Scientist: A tyrosine stands out on one strand of our target, a bacterial multi-ubiquitin domain-containing protein. The target sequence is: MTSRDADKGFDIIVNGTNHSVPNDEVSFDQVVDIAYPSGGRGPLITYTVDFYNGAGRPPEGKLTKDQKAKIKDGTVFNVTRTDRS

Our starting design, a helical minibinder of 94 residues, is: SLARERDKALKALLRFSKAARKQGDEPFLEEARETVMFATRAVTRPSYYDADFEEAIRRFRRLLRLTKDPKAKKKLRKLIRIFERMQRDVRRAQ

The two are predicted to dock like this:
Amino acid sequence: MTSRDADKGFDIIVNGTNHSVPNDEVSFDQVVDIAYPSGGRGPLITYTVDFYNGAGRPPEGKLTKDQKAKIKDGTVFNVTRTDRS
Amino acid sequence: SLARERDKALKALLRFSKAARKQGDEPFLEEARETVMFATRAVTRPSYYDADFEEAIRRFRRLLRLTKDPKAKKKLRKLIRIFERMQRDVRRAQ
Repeated sequence: MTSRDADKGFDIIVNGTNHSVPNDEVSFDQVVDIAYPSGGRGPLITYTVDFYNGAGRPPEGKLTKDQKAKIKDGTVFNVTRTDRS
Repeated sequence: SLARERDKALKALLRFSKAARKQGDEPFLEEARETVMFATRAVTRPSYYDADFEEAIRRFRRLLRLTKDPKAKKKLRKLIRIFERMQRDVRRAQ
């Protein structure tokens, strides 16, 4: 029962750390919150999200603010936070 | 292709990361986490650098020495093979 529930998620890497997520898509905001849970939002804060080994087409690229990425086990996100304050 | 090899490397890194979490050895876990972060960045840069692959392989070998878990060892040996192949392919493309 418990192992079956765990097996329904997708295992991804965000900034070198593995995470299990429940759906086959992740949004920009979900990935940012995983990478920088205390990073915040603001006009002087910029997040850049690159992904690799995705389940969609193209399988790699940049994830923009209003987009979702289709994922599979082994999809990777690299998130960069820039604070100009 | 290097893109296919990168995707293979990323999948192998995920599998190692999961195996490392099960060990419960804090110094090993700390180094494994740092190594996965370094190696992931090495294969996802816009350009590949020989020195990054050399360093990743060195770190995988150190983790091999630190762990007694056969599953973690198997994952680390696979990572070394993949990264050595990628390093060779990077050198040929120059």

Colleague: Bear in mind that every structure and binding effect we discuss is computed, not measured at the bench. The starting design has no reliable placement on the target, so we cannot say what its residues touch.

Scientist: Then take it as the working design. What would you expect from D7Y, in helix 1?

Colleague: Expect roughly unchanged binding. Tyr7 rests against the target's Asn53, but that contact apparently adds little, so Asp7 stays.

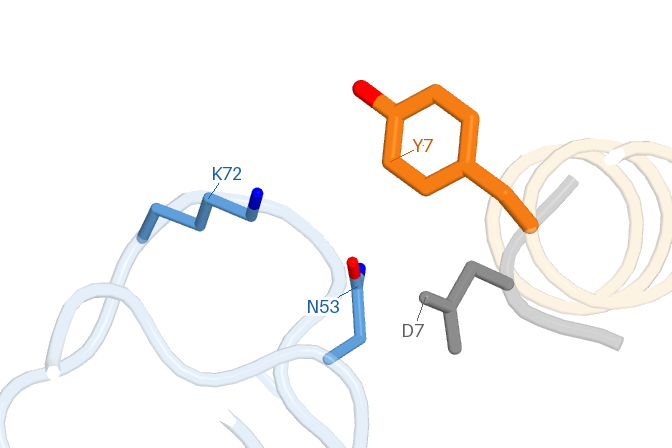
D7Y near target Asn53 and Lys72, with the old side chain gray, the new one orange and target residues blue. Each close-up shows one of several predicted models, with close polar atoms joined by dashes; some don't hold up in repeat predictions, and the text doesn't count them.

Scientist: Would K18M, further along that helix, loosen the binder's hold?

Colleague: No, the predicted hold is about the same. Met18 meets the target's Asn18, yet trading a charge for a flexible nonpolar chain brings no evident advantage.

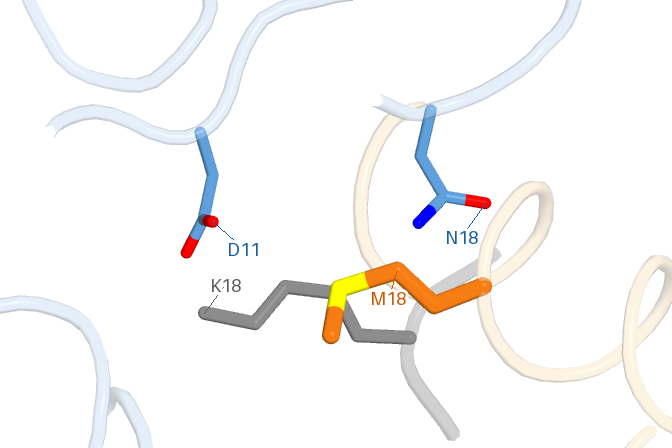
K18M beside target Asp11 and Asn18.

Scientist: Is the candidate with A19L+V90A, in helices 1 and 4, a worse binder than the working design?

Colleague: No, it is predicted to bind about as well. Neither new residue keeps in contact with the target, which may be why.

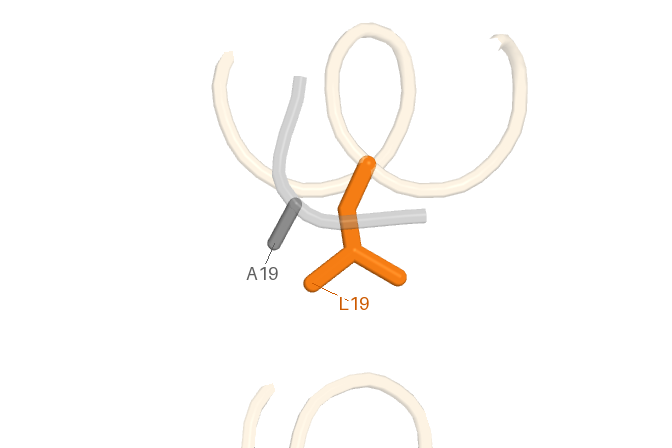
A19L, with no target residue near enough to draw.

Scientist: Is the effect of S17H+R33T, in helices 1 and 2, on affinity positive, negative or null?

Colleague: Negative, in the prediction. This candidate has no dependable placement either, so contacts cannot explain the loss, and neither replacement can be singled out.

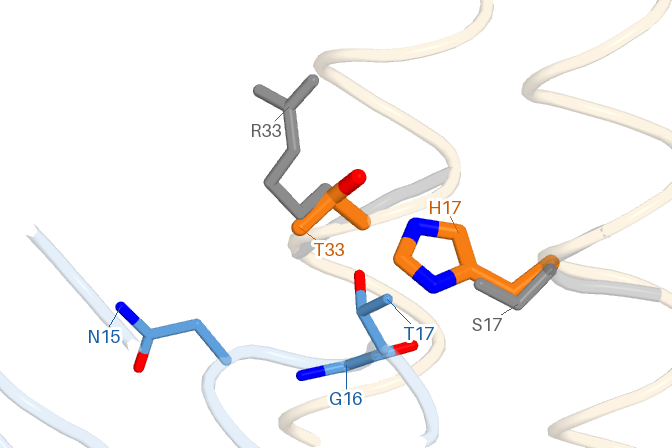
S17H+R33T near target Asn15, Gly16 and Thr17, with the old binder laid onto the new pose.

Scientist: Is binding gained or reduced with L10K+R21E, both in helix 1?

Colleague: Predicted binding is reduced, and the placement remains uncertain. One replacement puts a charge in place of a hydrophobic side chain and the other reverses a charge; either could be costly.

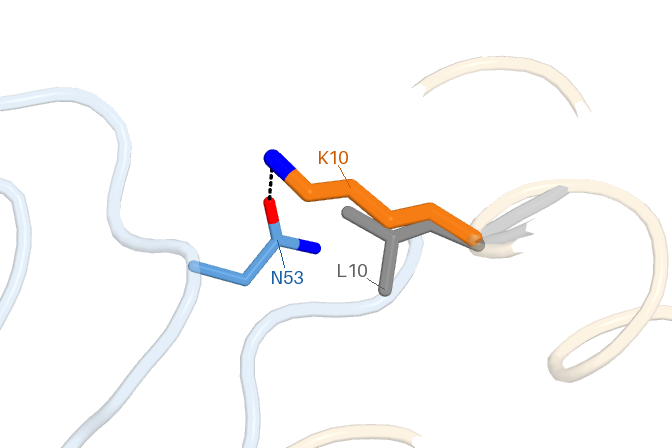
L10K near target Asn53, with the old binder superimposed on the new pose.

Scientist: Does L14Y, in the middle of helix 1, tighten or loosen the modelled complex?

Colleague: Neither, to any clear extent. Tyr14 lies against the target's Asp11, Ile13, Asp73 and Gly74. There seems to be room for a ring but no reward for it, so Leu14 stays.

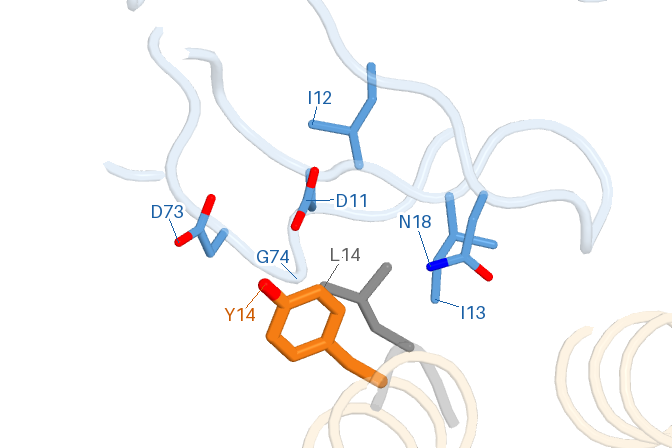
L14Y among target Asp11, Ile12, Ile13, Asn18, Asp73 and Gly74.

Scientist: What would you expect from L10K+L14V, a helical turn apart?

Colleague: Expect weaker binding, likely. There are no trustworthy contacts to inspect. Both candidates carrying Lys10 fare worse, which casts suspicion on it, though each includes a second replacement.

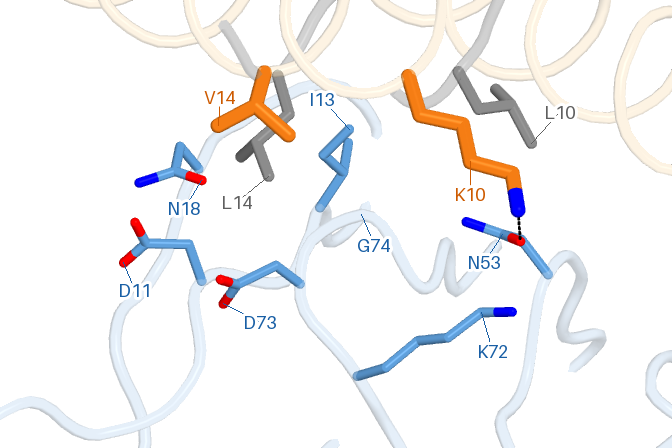
L10K+L14V with target Asp11, Ile13, Asn18, Asn53, Lys72, Asp73 and Gly74.

Scientist: Would reversing a charge in helix 1 with K18E loosen the hold?

Colleague: No, the computed hold is essentially unchanged. The binder still has no settled position, so this says little about which charge belongs there.

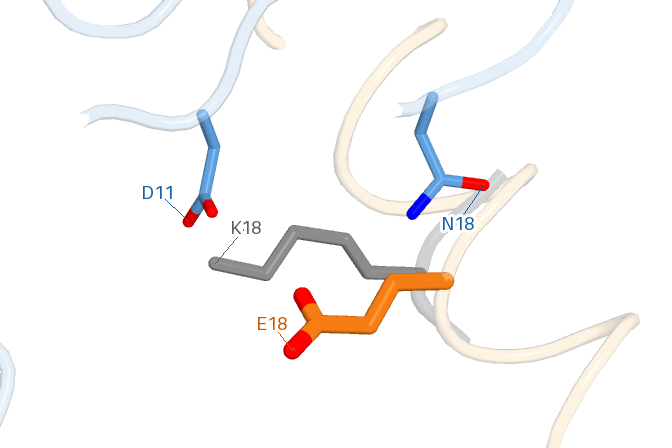
K18E near target Asp11 and Asn18.

Scientist: Is the binder worse after L13M, in the same helix?

Colleague: No, it is expected to bind about the same. Its contacts remain unresolved, though the exchange does preserve hydrophobic character. The starting sequence is still the working design.

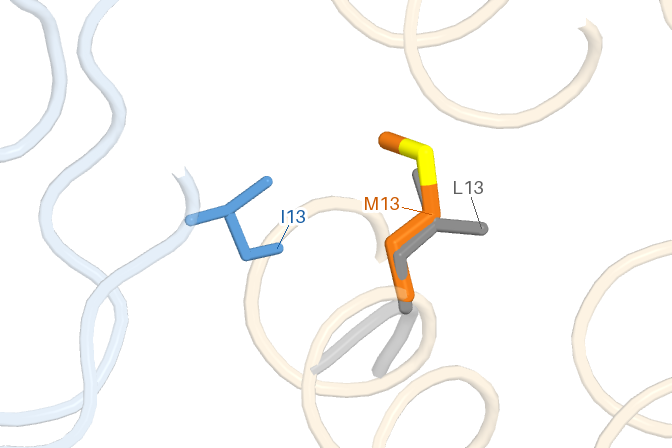
L13M beside target Ile13.

Scientist: Is the effect of K11L+E26A, in helices 1 and 2, positive, negative or null?

Colleague: Positive for predicted affinity, and this becomes the working design. The binder now has a defined position, with Leu11 just grazing the target's loop at Asp73 and Gly74, while Ala26 makes no lasting contact. Leucine may suit that loop's edge better than lysine, but the two replacements arrive together and neither can claim the gain.

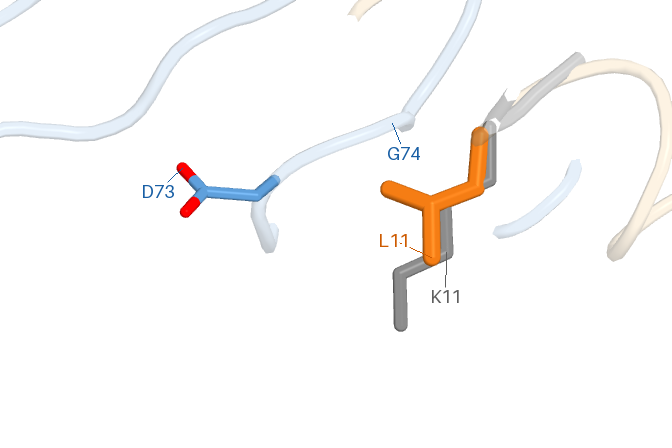
K11L next to target Asp73 and Gly74.

Scientist: In this working design, Asp7 of helix 1 rests against the target's Asn53. Is binding gained or reduced with D7E?

Colleague: Gained, by a large predicted margin, so D7E joins the working design. Glu7 keeps the Asn53 contact and forms a salt bridge with target Lys72. Its extra methylene probably lets the carboxylate reach the lysine; the earlier tyrosine offers length without that charge.

Elsewhere, the binder's Leu10 gains contact with target Asn53, its Leu11 settles against target Asp73, and its Ser17 hydrogen-bonds to target Asn18. Meanwhile its Leu14 leaves target Ile12, its Met37 leaves target Gly16, and its Thr44 loses a hydrogen bond to target Asn78, so the gain may reflect a wider adjustment.

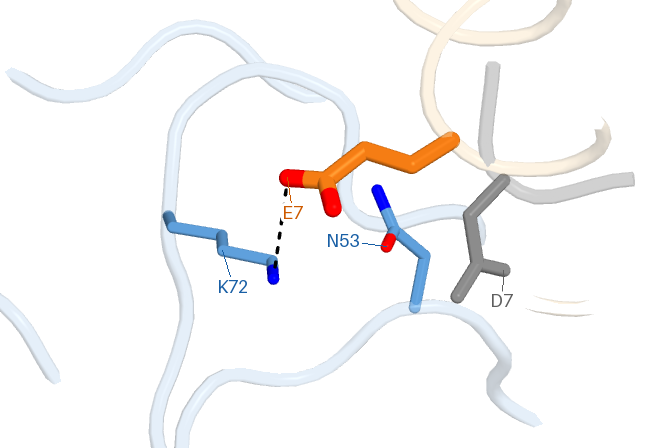
D7E with target Asn53 and Lys72.

Scientist: In helix 1, Lys8 has no consistent partner, while Leu10 touches target Asn53 and Val76. Does K8E+L10Y tighten or loosen the modelled complex?

Colleague: It loosens it. Glu8 also lacks a partner. Tyr10 keeps both contacts and adds target Tyr52, and binder Leu14 reaches target Gly74. However, the binder loses Leu11's contact with target Asp73 and Ser17's hydrogen bond to target Asn18. The bulky ring may nudge the helix, though the charge reversal could also matter. Neither replacement is kept.

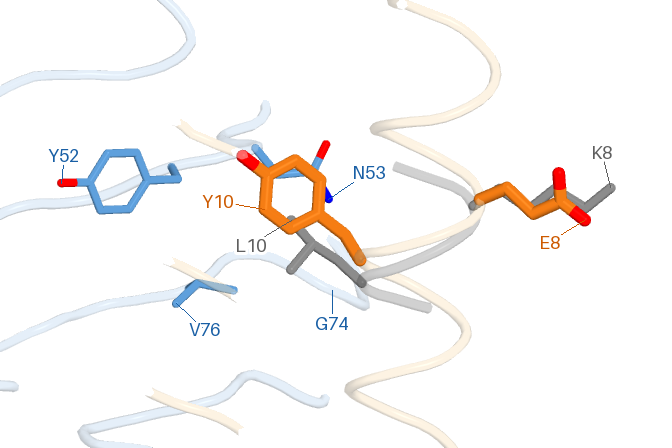
K8E+L10Y with target Tyr52, Asn53, Gly74 and Val76.

Scientist: Ser17 in helix 1 sits against target Asn18 and hydrogen-bonds to it through both backbone and side chain. What would you expect from S17A?

Colleague: Expect roughly unchanged binding. Ala17 still touches that asparagine without those bonds, and binder Arg21 also loses a hydrogen bond to it, while binder Leu14 regains target Ile12. Perhaps the packing compensates, or the bonds are worth little because water competes for them. The working design retains serine.

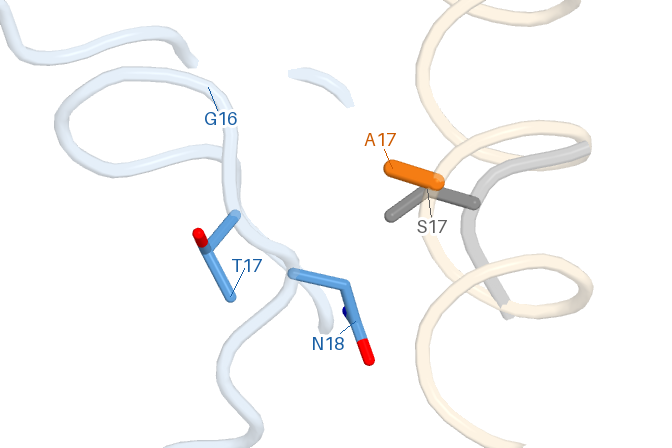
S17A beside target Gly16, Thr17 and Asn18.

Scientist: The binder's neighboring Lys18 lies against target Asp11 and Asn18, forming a salt bridge with the aspartate. Would K18R loosen the hold?

Colleague: Yes, the predicted hold loosens, so lysine stays. Arg18 keeps the bridge and the asparagine contact but no longer nestles against the aspartate. Binder Ser17 also loses its close fit with target Asn18, although binder Leu14 gains target Ile12. Since methionine and glutamate make little difference in the starting design, I would suspect arginine's broad tip in this particular arrangement rather than a strict need for lysine.

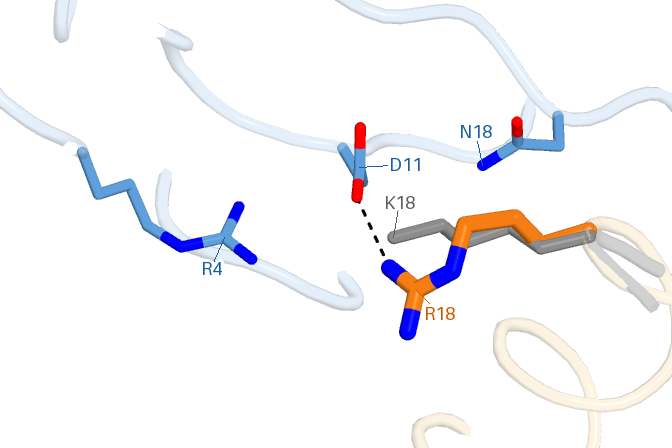
K18R with target Arg4, Asp11 and Asn18.

Scientist: Thr44 in helix 2 leans on the target's Tyr52. Is the binder worse after T44A?

Colleague: Yes, it is predicted to bind far worse, and threonine stays. Ala44 still touches the tyrosine, but binder Leu10 loses target Val76. Binder Ser17 gives up its packing and side-chain hydrogen bond with target Asn18 and bonds to the backbone of target Gly16. Threonine's branched shape or hydroxyl may help seat the whole binder, which would explain changes as distant as these.

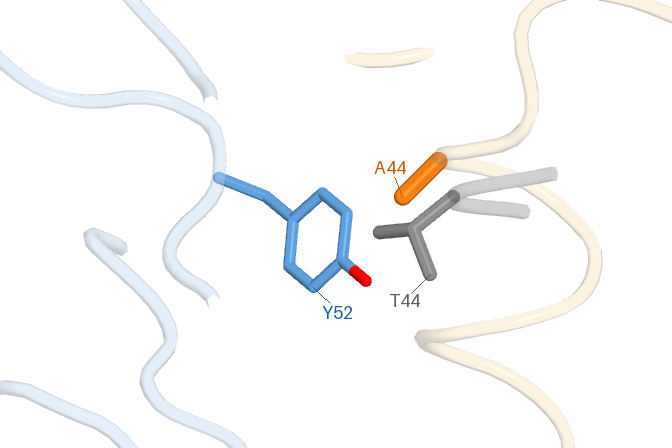
T44A against target Tyr52.

Scientist: Val36, also in helix 2, covers the target's Gly16. Is the effect of V36T on affinity positive, negative or null?

Colleague: Negative, as computed, so valine stays. Thr36 keeps that contact and even adds target Ile13. The two side chains are similar in shape, so the likely cost is taking a hydroxyl out of water and placing it against a largely nonpolar patch.

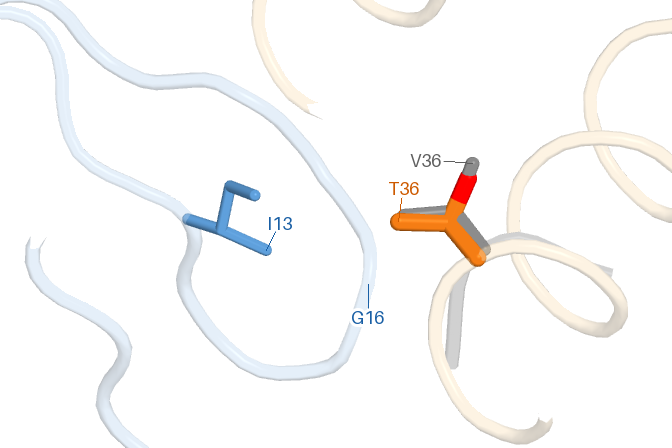
V36T near target Ile13 and Gly16.

Scientist: Which design comes out best overall?

Colleague: The one carrying D7E+K11L+E26A. It is predicted to bind far better than the start, with moderate confidence in its interface. Its sequence is: SLAREREKALLALLRFSKAARKQGDAPFLEEARETVMFATRAVTRPSYYDADFEEAIRRFRRLLRLTKDPKAKKKLRKLIRIFERMQRDVRRAQ

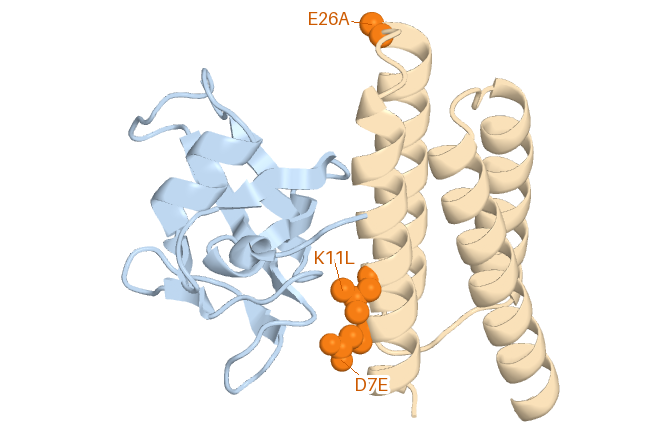
The whole final complex, with the target pale blue, the binder pale orange and side chains that differ from the start as orange spheres.

Scientist: So what does this target want from a binder?

Colleague: The predictions favor two helices with a hydrophobic middle and polar edges. On helix 1, the clearest preference is at position 7, for an acid long enough to reach target Lys72. Leucines at 10, 11 and 14 together cover target Asn53, Val76, Asp73, Asp11 and Ile13. Around them, binder Arg6 and Lys18 pair with target Glu60 and Asp11 respectively, and binder Ser17 and Arg21 meet target Asn18, though alanine serves about as well at 17.

On helix 2, they favor threonine at 44 against target Tyr52 and nonpolar valine at 36 over target Gly16. The binder's Arg33, Met37 and Thr40 add contacts around target Asn15, Gly16 and Val76, but their individual worth is untested.

The predictions argue against alanine at binder position 44, threonine at 36 and arginine at 18, and more tentatively against lysine or tyrosine at 10, which only appear alongside other replacements. They favor side chains that fit without disturbing the rest of the interface, since an added contact can accompany weaker predicted binding.